Biochemist: The target is sulfopyruvate decarboxylase from the Asgard group: MKLMKGYEVIEKLKDYIDENDIIVGSTGNISREVFHILDQPQVYLRGSLGLQMSVGLGIALEEKKRKIIVILGDGSFLMGMSSIVTSSYYKPSNLKILILDNAEYYTTGGQKTVSSAINFTKLLKSVEASFKRSKNASEESINQDLSDFFNLQGFSILHLNIESGKKPLANIPWHPEEITKRMQKKIS

The starting binder is: SDRRAARRFLARVLGGRPDDSAPYAEIDPDALRELMREYFGEDDDDFAFDPDALARFVRDLYRQAKNS

Structure prediction before any mutation:
Amino acid sequence: MKLMKGYEVIEKLKDYIDENDIIVGSTGNISREVFHILDQPQVYLRGSLGLQMSVGLGIALEEKKRKIIVILGDGSFLMGMSSIVTSSYYKPSNLKILILDNAEYYTTGGQKTVSSAINFTKLLKSVEASFKRSKNASEESINQDLSDFFNLQGFSILHLNIESGKKPLANIPWHPEEITKRMQKKIS
Amino acid sequence: SDRRAARRFLARVLGGRPDDSAPYAEIDPDALRELMREYFGEDDDDFAFDPDALARFVRDLYRQAKNS
């Protein structure tokens, strides 16, 4: 069964999130794909390993009228894994944590944290949340998985195995100035 | 006004000089660490992120941005 790529999943998010929801992005290529594809207000953490969940949690504790959507790669999640415990303690009903796991960091980086050492189904069983699921990102199930994740009221965690690979970026502005201008136009 | 508060919060967490042309926050971790150290009154150069402290700091920053 073919896994979806991260940018294909990100495209699907358009059908489930509101224009005023807030996205806390990951690092690296995922953050570029989120920025290019989604129009919501977005927070990024330059070089900040593992801080995304705590930032998203902090916003969710104060902003109750919109969803706060934290989008992480597996590397960023593992670097800040203790933040899942803190997020579970508070359980804000509008915090949605999406983990896009391509195992590329662990298989190409040669670290002990290789994703095969983590069973996400078992990990999520130990975390209190209103919604928690670990799945392969597949065309057959993605719409149901995203619908369940976003439409259930409550603190939610979705882990998706994705295929490694970047969106062809010939049509995506690489220069920071162009990215900023596009976002400014949308927010202004 | 809720959109304006979210925008101000994002501008405050950018670090360095605020820039009105940057409608999203790119948070510099070193600048964030220094702001947290100042906020919590810590003098220790080894001040480390605590996930709960970071979440509460961000909550308070967001609240301040909403009220300004």
């Amino acid at each position: 069964m073919k896994l979806m790529k991260g940018y294909e999943v990100i495209e699907k998010l358009k059908d489930y999130i509101d224009e005023n929801d807030i996205i806390v992005g990951s690092t690296g290529n995922i953050s570029r794909e989120v920025f290019h594809i989604l129009d919501q207000p977005q927070v990024y953490l330059r070089g900040s390993l593992g801080l995304q969940m705590s930032v998203g949690l902090g916003i969710a504790l104060e902003e109750k009228k919109r969803k706060i959507i934290v989008i992480l790669g597996d590397g960023s999640f593992l670097m800040g894994m203790s933040s899942i415990v803190t997020s579970s303690y508070y359980k804000p009903s509008n915090l949605k944590i999406l983990i896009l796991d391509n195992a590329e960091y662990y298989t190409t980086g040669g670290q002990k944290t290789v994703s095969s050492a983590i069973n996400f189904t078992k990990l999520l069983k130990s975390v209190e949340a209103s919604f928690k699921r670990s799945k392969n990102a597949s065309e057959e199930s993605i719409n149901q998985d995203l619908s369940d994740f976003f439409n259930l009221q409550g603190f939610s965690i979705l882990h998706l195995n994705i295929e490694s690979g970047k969106k062809p970026l010939a049509n995506i502005p690489w220069h920071p100035e162009e990215i900023t201008k596009r976002m400014q136009k949308k927010i202004s | 006004s809720d959109r304006r508060a979210a925008r101000r919060f994002l501008a405050r967490v950018l670090g360095g000089r605020p820039d009105d042309s940057a409608p999203y926050a790119e948070i510099d971790p070193d600048a964030l660490r220094e702001l947290m150290r100042e906020y919590f009154g810590e003098d220790d150069d080894d001040f480390a992120f605590d996930p709960d402290a970071l979440a509460r700091f961000v909550r308070d920053l967001y609240r301040q941005a909403k009220n300004s």

Structural biologist: All structures and binding effects here are computed predictions, not laboratory measurements.

Biochemist: What does E26→P/L32→Q do to the binder?

Structural biologist: Strand residue E26 rests against target R46, and L32, in helix 2, grazes target L51. The predicted loss is large, with no reliable placement of the binder. Proline may disrupt the strand's pairing with the target, but the substitutions aren't separated.

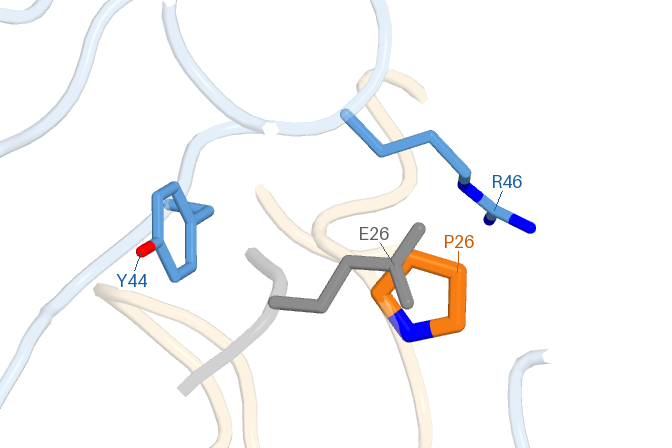
E26→P overlaid on the earlier pose near target Y44 and R46, with the old side chain gray, the new orange and the target blue. Dashes in these pictures mark polar contacts in a single prediction; some don't hold up in repeat predictions, and the text doesn't count them.

Biochemist: And I27→F?

Structural biologist: Strand residue I27 touches target V43 and L45, and its backbone hydrogen-bonds to target Y44 and R46. The substitution is predicted to be harmful. The binder shifts, and phenylalanine keeps only the L45 contact, suggesting the ring fits less well than isoleucine.

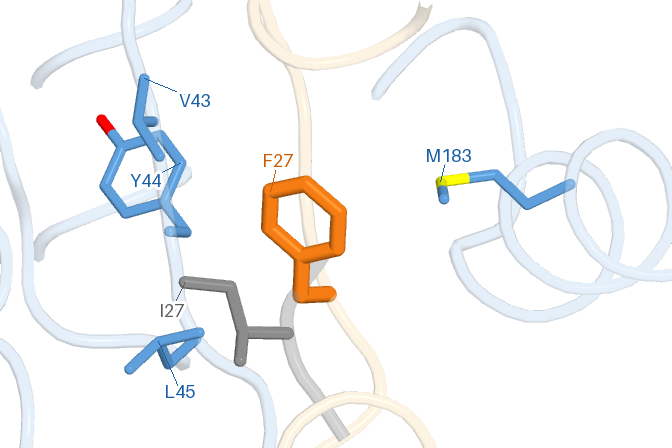
I27→F with target V43, Y44, L45 and M183.

Biochemist: What about L54→A/Y62→E, in helix 3?

Structural biologist: L54 meets target L51 and S54; Y62 lies against target I59, E62 and E63, hydrogen-bonding to E63. The predicted effect is strongly negative, and no dependable pose emerges. Lost hydrophobic contact, repulsion between glutamates, or both could be responsible.

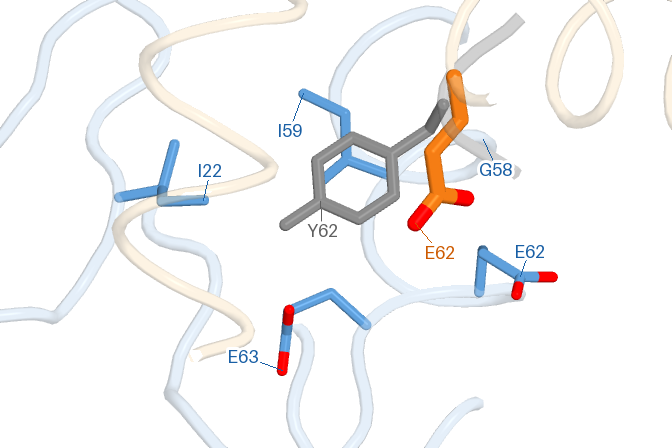
Y62→E overlaid on the earlier pose near target I59, E62 and E63.

Biochemist: How does L14→A/P29→A fare?

Structural biologist: L14, in helix 1, makes no lasting target contact; P29, in helix 2, touches target R46. This is a predicted gain and becomes the current lead. In a shifted pose, A29 contacts target G47 and S48 and forms a backbone hydrogen bond with R46. Alanine has the amide hydrogen proline lacks, which may extend the pairing, though A14, still without contacts, could also contribute.

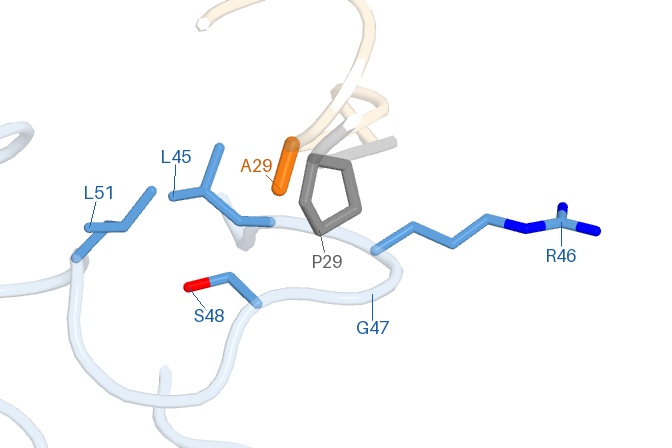
P29→A with target R46, G47 and S48.

Biochemist: What happens with R33→F/A55→H?

Structural biologist: R33, in helix 2, has no steady target partner, while A55, in helix 3, touches target L57. The pair is predicted to be very harmful. F33 reaches target L51, and H55 adds target S54 and Y90, so the contacts don't explain the loss.

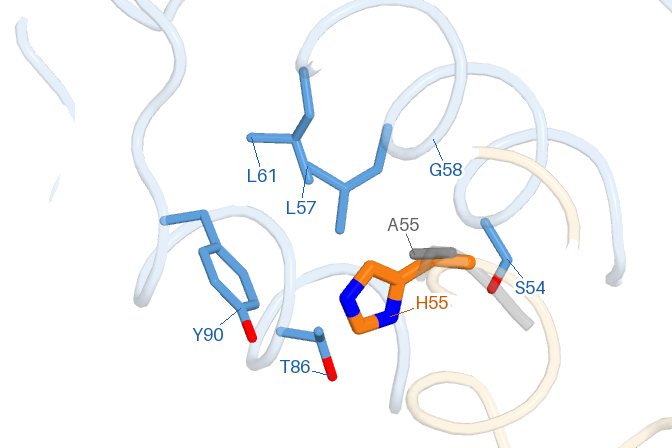
A55→H with target S54, L57 and Y90.

Biochemist: And A29→Y?

Structural biologist: A29 sits against target G47 and S48, its backbone bonded to target R46. The predicted effect is negative. Tyrosine keeps that bond but trades G47 for target L51, perhaps because a smaller residue fits this loop better.

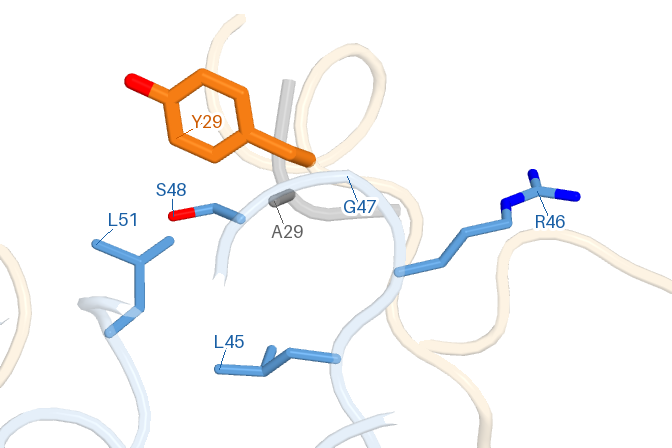
A29→Y with target R46, G47, S48 and L51.

Biochemist: What does R59→K/Y62→E give?

Structural biologist: In helix 3, R59 contacts target G58, L61 and E62, and Y62 contacts target I59, E62 and E63. A large loss is predicted, with no trustworthy pose. Both variants containing Y62→E behave this way, suggesting a clash of charges, although neither isolates it.

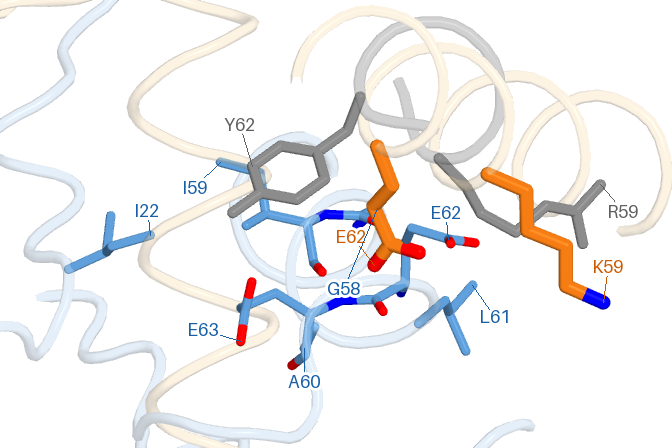
R59→K/Y62→E overlaid on the earlier pose near target I59, L61, E62 and E63.

Biochemist: How about E26→V/D28→E, on the strand?

Structural biologist: E26 touches target Y44 and forms a salt bridge with target R46, which D28 only brushes. This variant is predicted to be helpful and becomes the current lead. The binder shifts, V26 meets target W174, and E28 takes over the salt bridge. Valine suits strands and glutamate reaches farther than aspartate, so either may help.

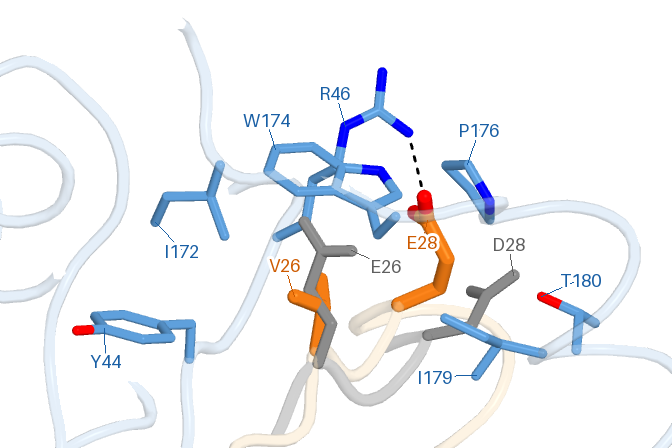
E26→V/D28→E near target Y44, R46 and W174, with the earlier binder overlaid on the new pose.

Biochemist: And R3→E/V26→A?

Structural biologist: R3, in helix 1, forms a salt bridge with target E19 and a hydrogen bond with target N20; V26 touches target W174. The result is a predicted loss. E3 only grazes target N20 and R66, and A26 target Y44. Losing either the charge pair or the tryptophan contact could explain it.

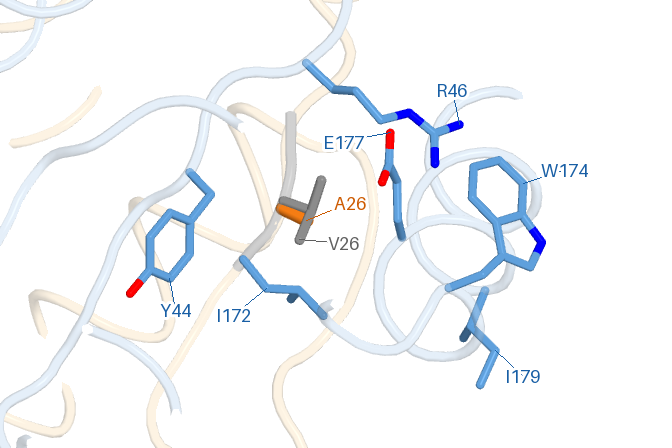
V26→A with target Y44, R46 and W174.

Biochemist: What comes of Y24→E/I27→W?

Structural biologist: On the strand, Y24 contacts target F35, Q42, I172 and P173, and I27 contacts target V43, L45 and M183. The predicted effect is strongly negative. The pose moves, and E24 merely skims target T180. W27 retains the backbone pairing and reaches target V55. Charge near a hydrophobic patch or tryptophan's bulk may be the problem.

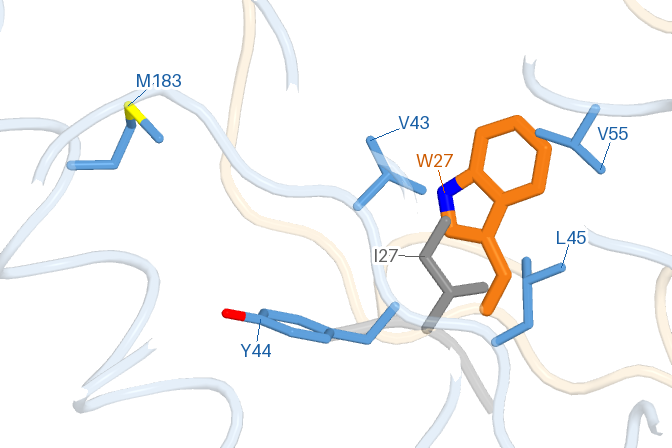
I27→W with target V43, L45, V55 and M183.

Biochemist: And V58→I?

Structural biologist: V58, in helix 3, faces target V55 and G58. The substitution is predicted to be harmless but no improvement, so valine stays. Isoleucine has the same partners, and its extra carbon apparently adds little.

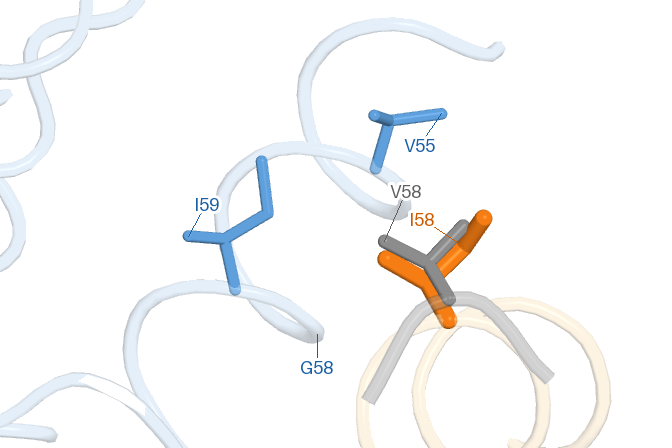
V58→I with target V55, G58 and I59.

Biochemist: What does A6→W do?

Structural biologist: A6, in helix 1, touches target I22 and P41. The predicted effect is positive, making this the current lead. With a shift in pose, tryptophan keeps both partners and adds target Q42, V43 and I59, probably covering a largely hydrophobic patch that alanine leaves open.

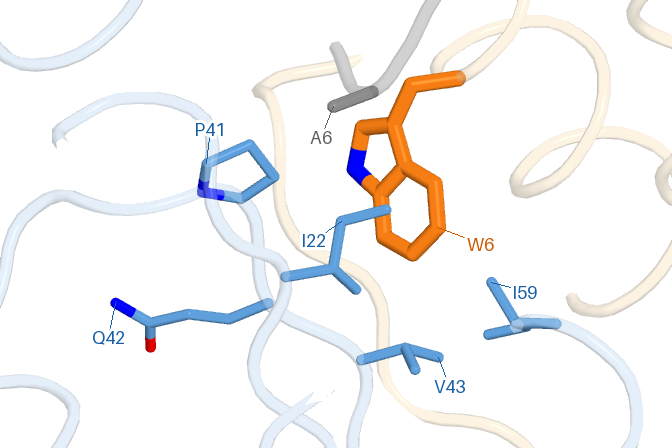
A6→W with target I22, P41, Q42, V43 and I59.

Biochemist: What about I27→E?

Structural biologist: I27 lies against target V43 and L45 within the paired strand. The predicted loss is large. The binder adopts a different pose where glutamate holds no steady contact, probably because burying a charge at the original site is costly.

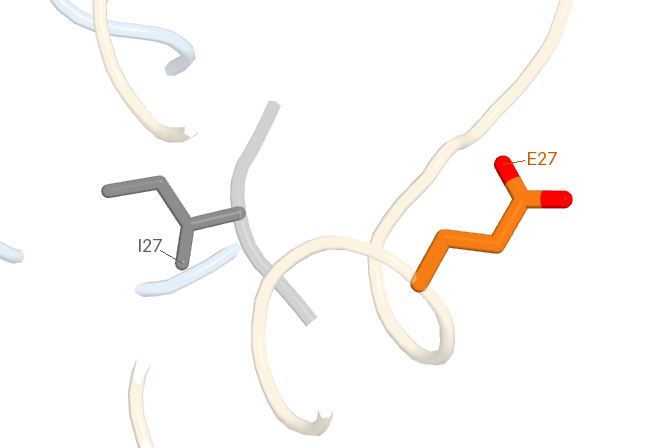
I27→E with the earlier binder overlaid on the new pose and no target residue near enough to draw.

Biochemist: And P23→S/I27→F?

Structural biologist: Loop residue P23 shares a backbone hydrogen bond with target Q42; I27 contacts target V43 and L45. Together they are predicted to be very harmful. F27 keeps these contacts and its backbone bonds, but the binder shifts, S23 only brushes target P41, and binder L10 leaves V43. The ring may be displacing its neighbours.

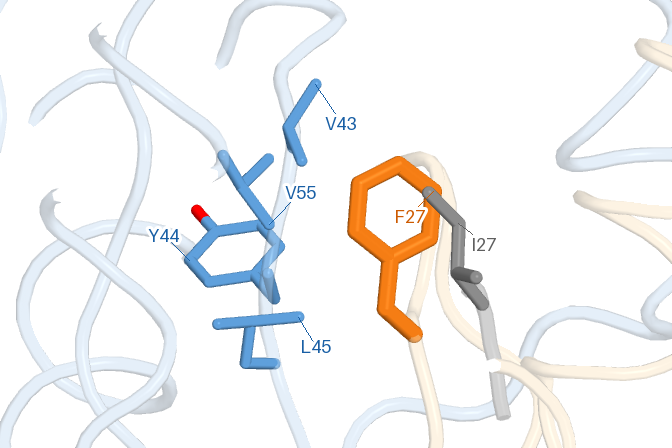
I27→F with target V43, Y44, L45 and V55.

Biochemist: How does R7→T/L54→D turn out?

Structural biologist: R7, in helix 1, has no persistent target contact; L54 rests on target L51 and S54. A large loss is predicted. T7 makes no steady contact either, and D54 hardly reaches leucine's partners. Lost hydrophobic packing seems likely, though it isn't isolated.

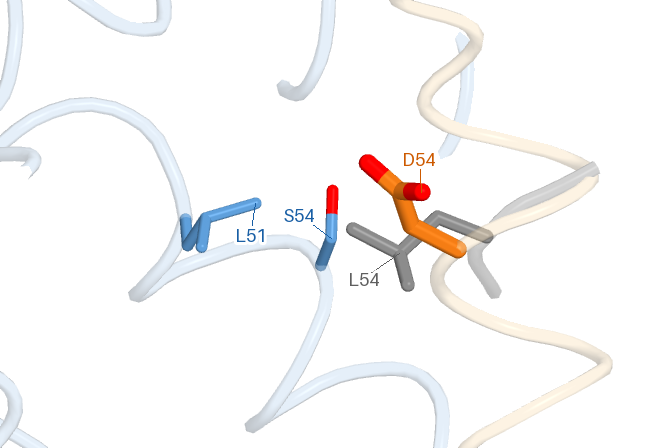
L54→D with target L51 and S54.

Biochemist: And S21→A/Y24→A?

Structural biologist: Loop residue S21 has no regular target partner, whereas Y24 touches target F35, Q42 and M183. The predicted effect is neutral, and the current lead stays. A21 gains nothing and A24 keeps only Q42, so the tyrosine ring appears dispensable here.

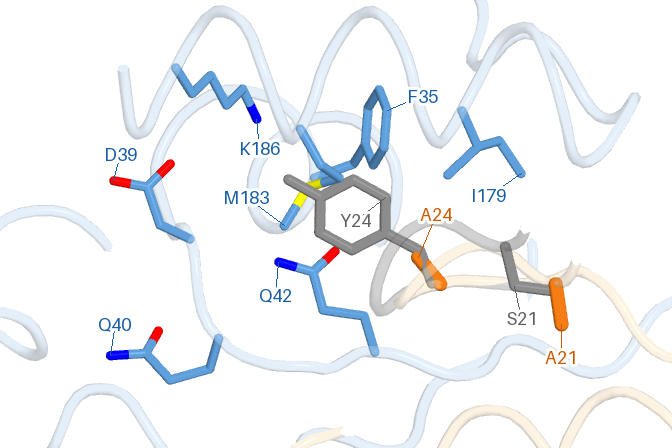
S21→A/Y24→A with target F35, Q42 and M183.

Biochemist: What about P23→S alone?

Structural biologist: P23 bonds to target Q42 through its backbone. The substitution is predicted to be harmless, without displacing the current lead. Serine keeps the bond, which points to phenylalanine as the main liability in P23→S/I27→F.

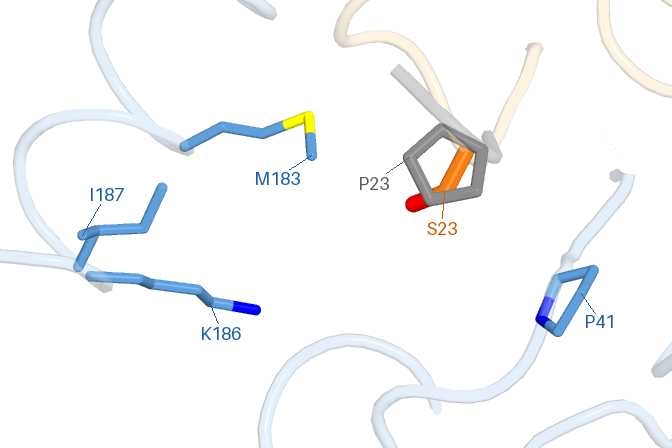
P23→S with target P41, M183 and I187.

Biochemist: And A22→E/P23→S?

Structural biologist: In that loop, A22 touches target M183 and P23 bonds to target Q42. Neither gain nor loss is predicted, so neither substitution is kept. The pose shifts and E22 loses its contact, but the backbone bond survives, suggesting a tolerant loop.

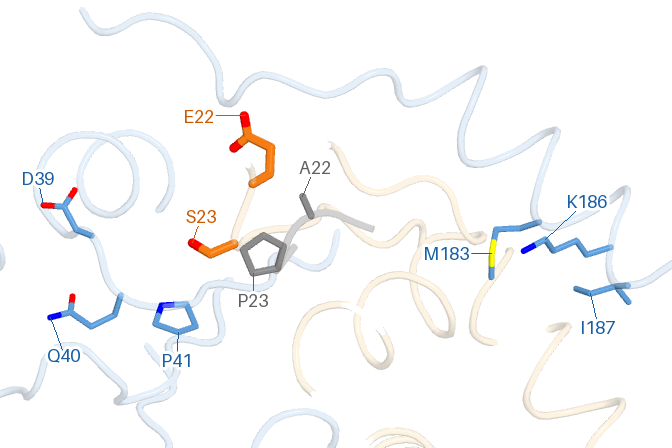
A22→E/P23→S with target P41, M183 and K186.

Biochemist: Which design is best overall?

Structural biologist: The one carrying A6→W/L14→A/E26→V/D28→E/P29→A, a large predicted gain over the start, with a confidently modelled interface: SDRRAWRRFLARVAGGRPDDSAPYAVIEADALRELMREYFGEDDDDFAFDPDALARFVRDLYRQAKNS

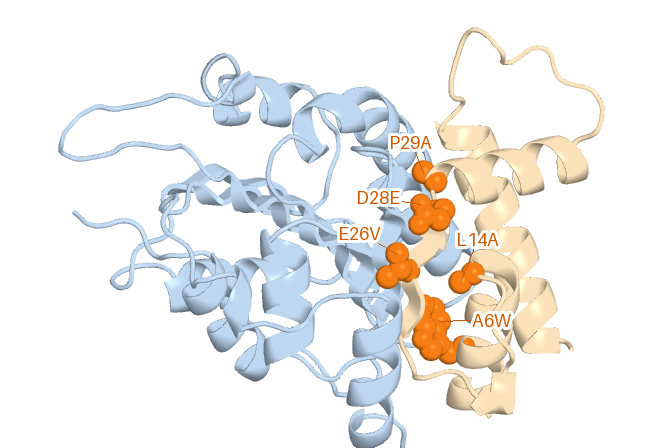
The final complex, with the target pale blue, the binder pale orange and substituted side chains as orange spheres.

Biochemist: What does this target want from a binder?

Structural biologist: The predictions favor backbone pairing from binder positions 23 to 29 along target Q42, Y44 and R46. Isoleucine at 27 suits target V43 and L45, a small residue at 29 suits the G47–S48 loop, and a large aromatic at 6 covers the patch around target I22 and I59. Valine at 26 near target W174 and glutamate at 28 beside R46 are favored as a pair.

In helix 3, the predictions support keeping hydrophobic L54 and V58 against target L51 and V55, and Y62 beside target E62 and E63, with binder R63 and K66 balancing the negative charge. Binder positions 21 to 24 tolerate some change. They disfavor aromatics or glutamate at 27 and tyrosine at 29. On evidence from paired substitutions only, they also argue against proline at 26, added bulk at 33 and 55, and acids at 54 or 62.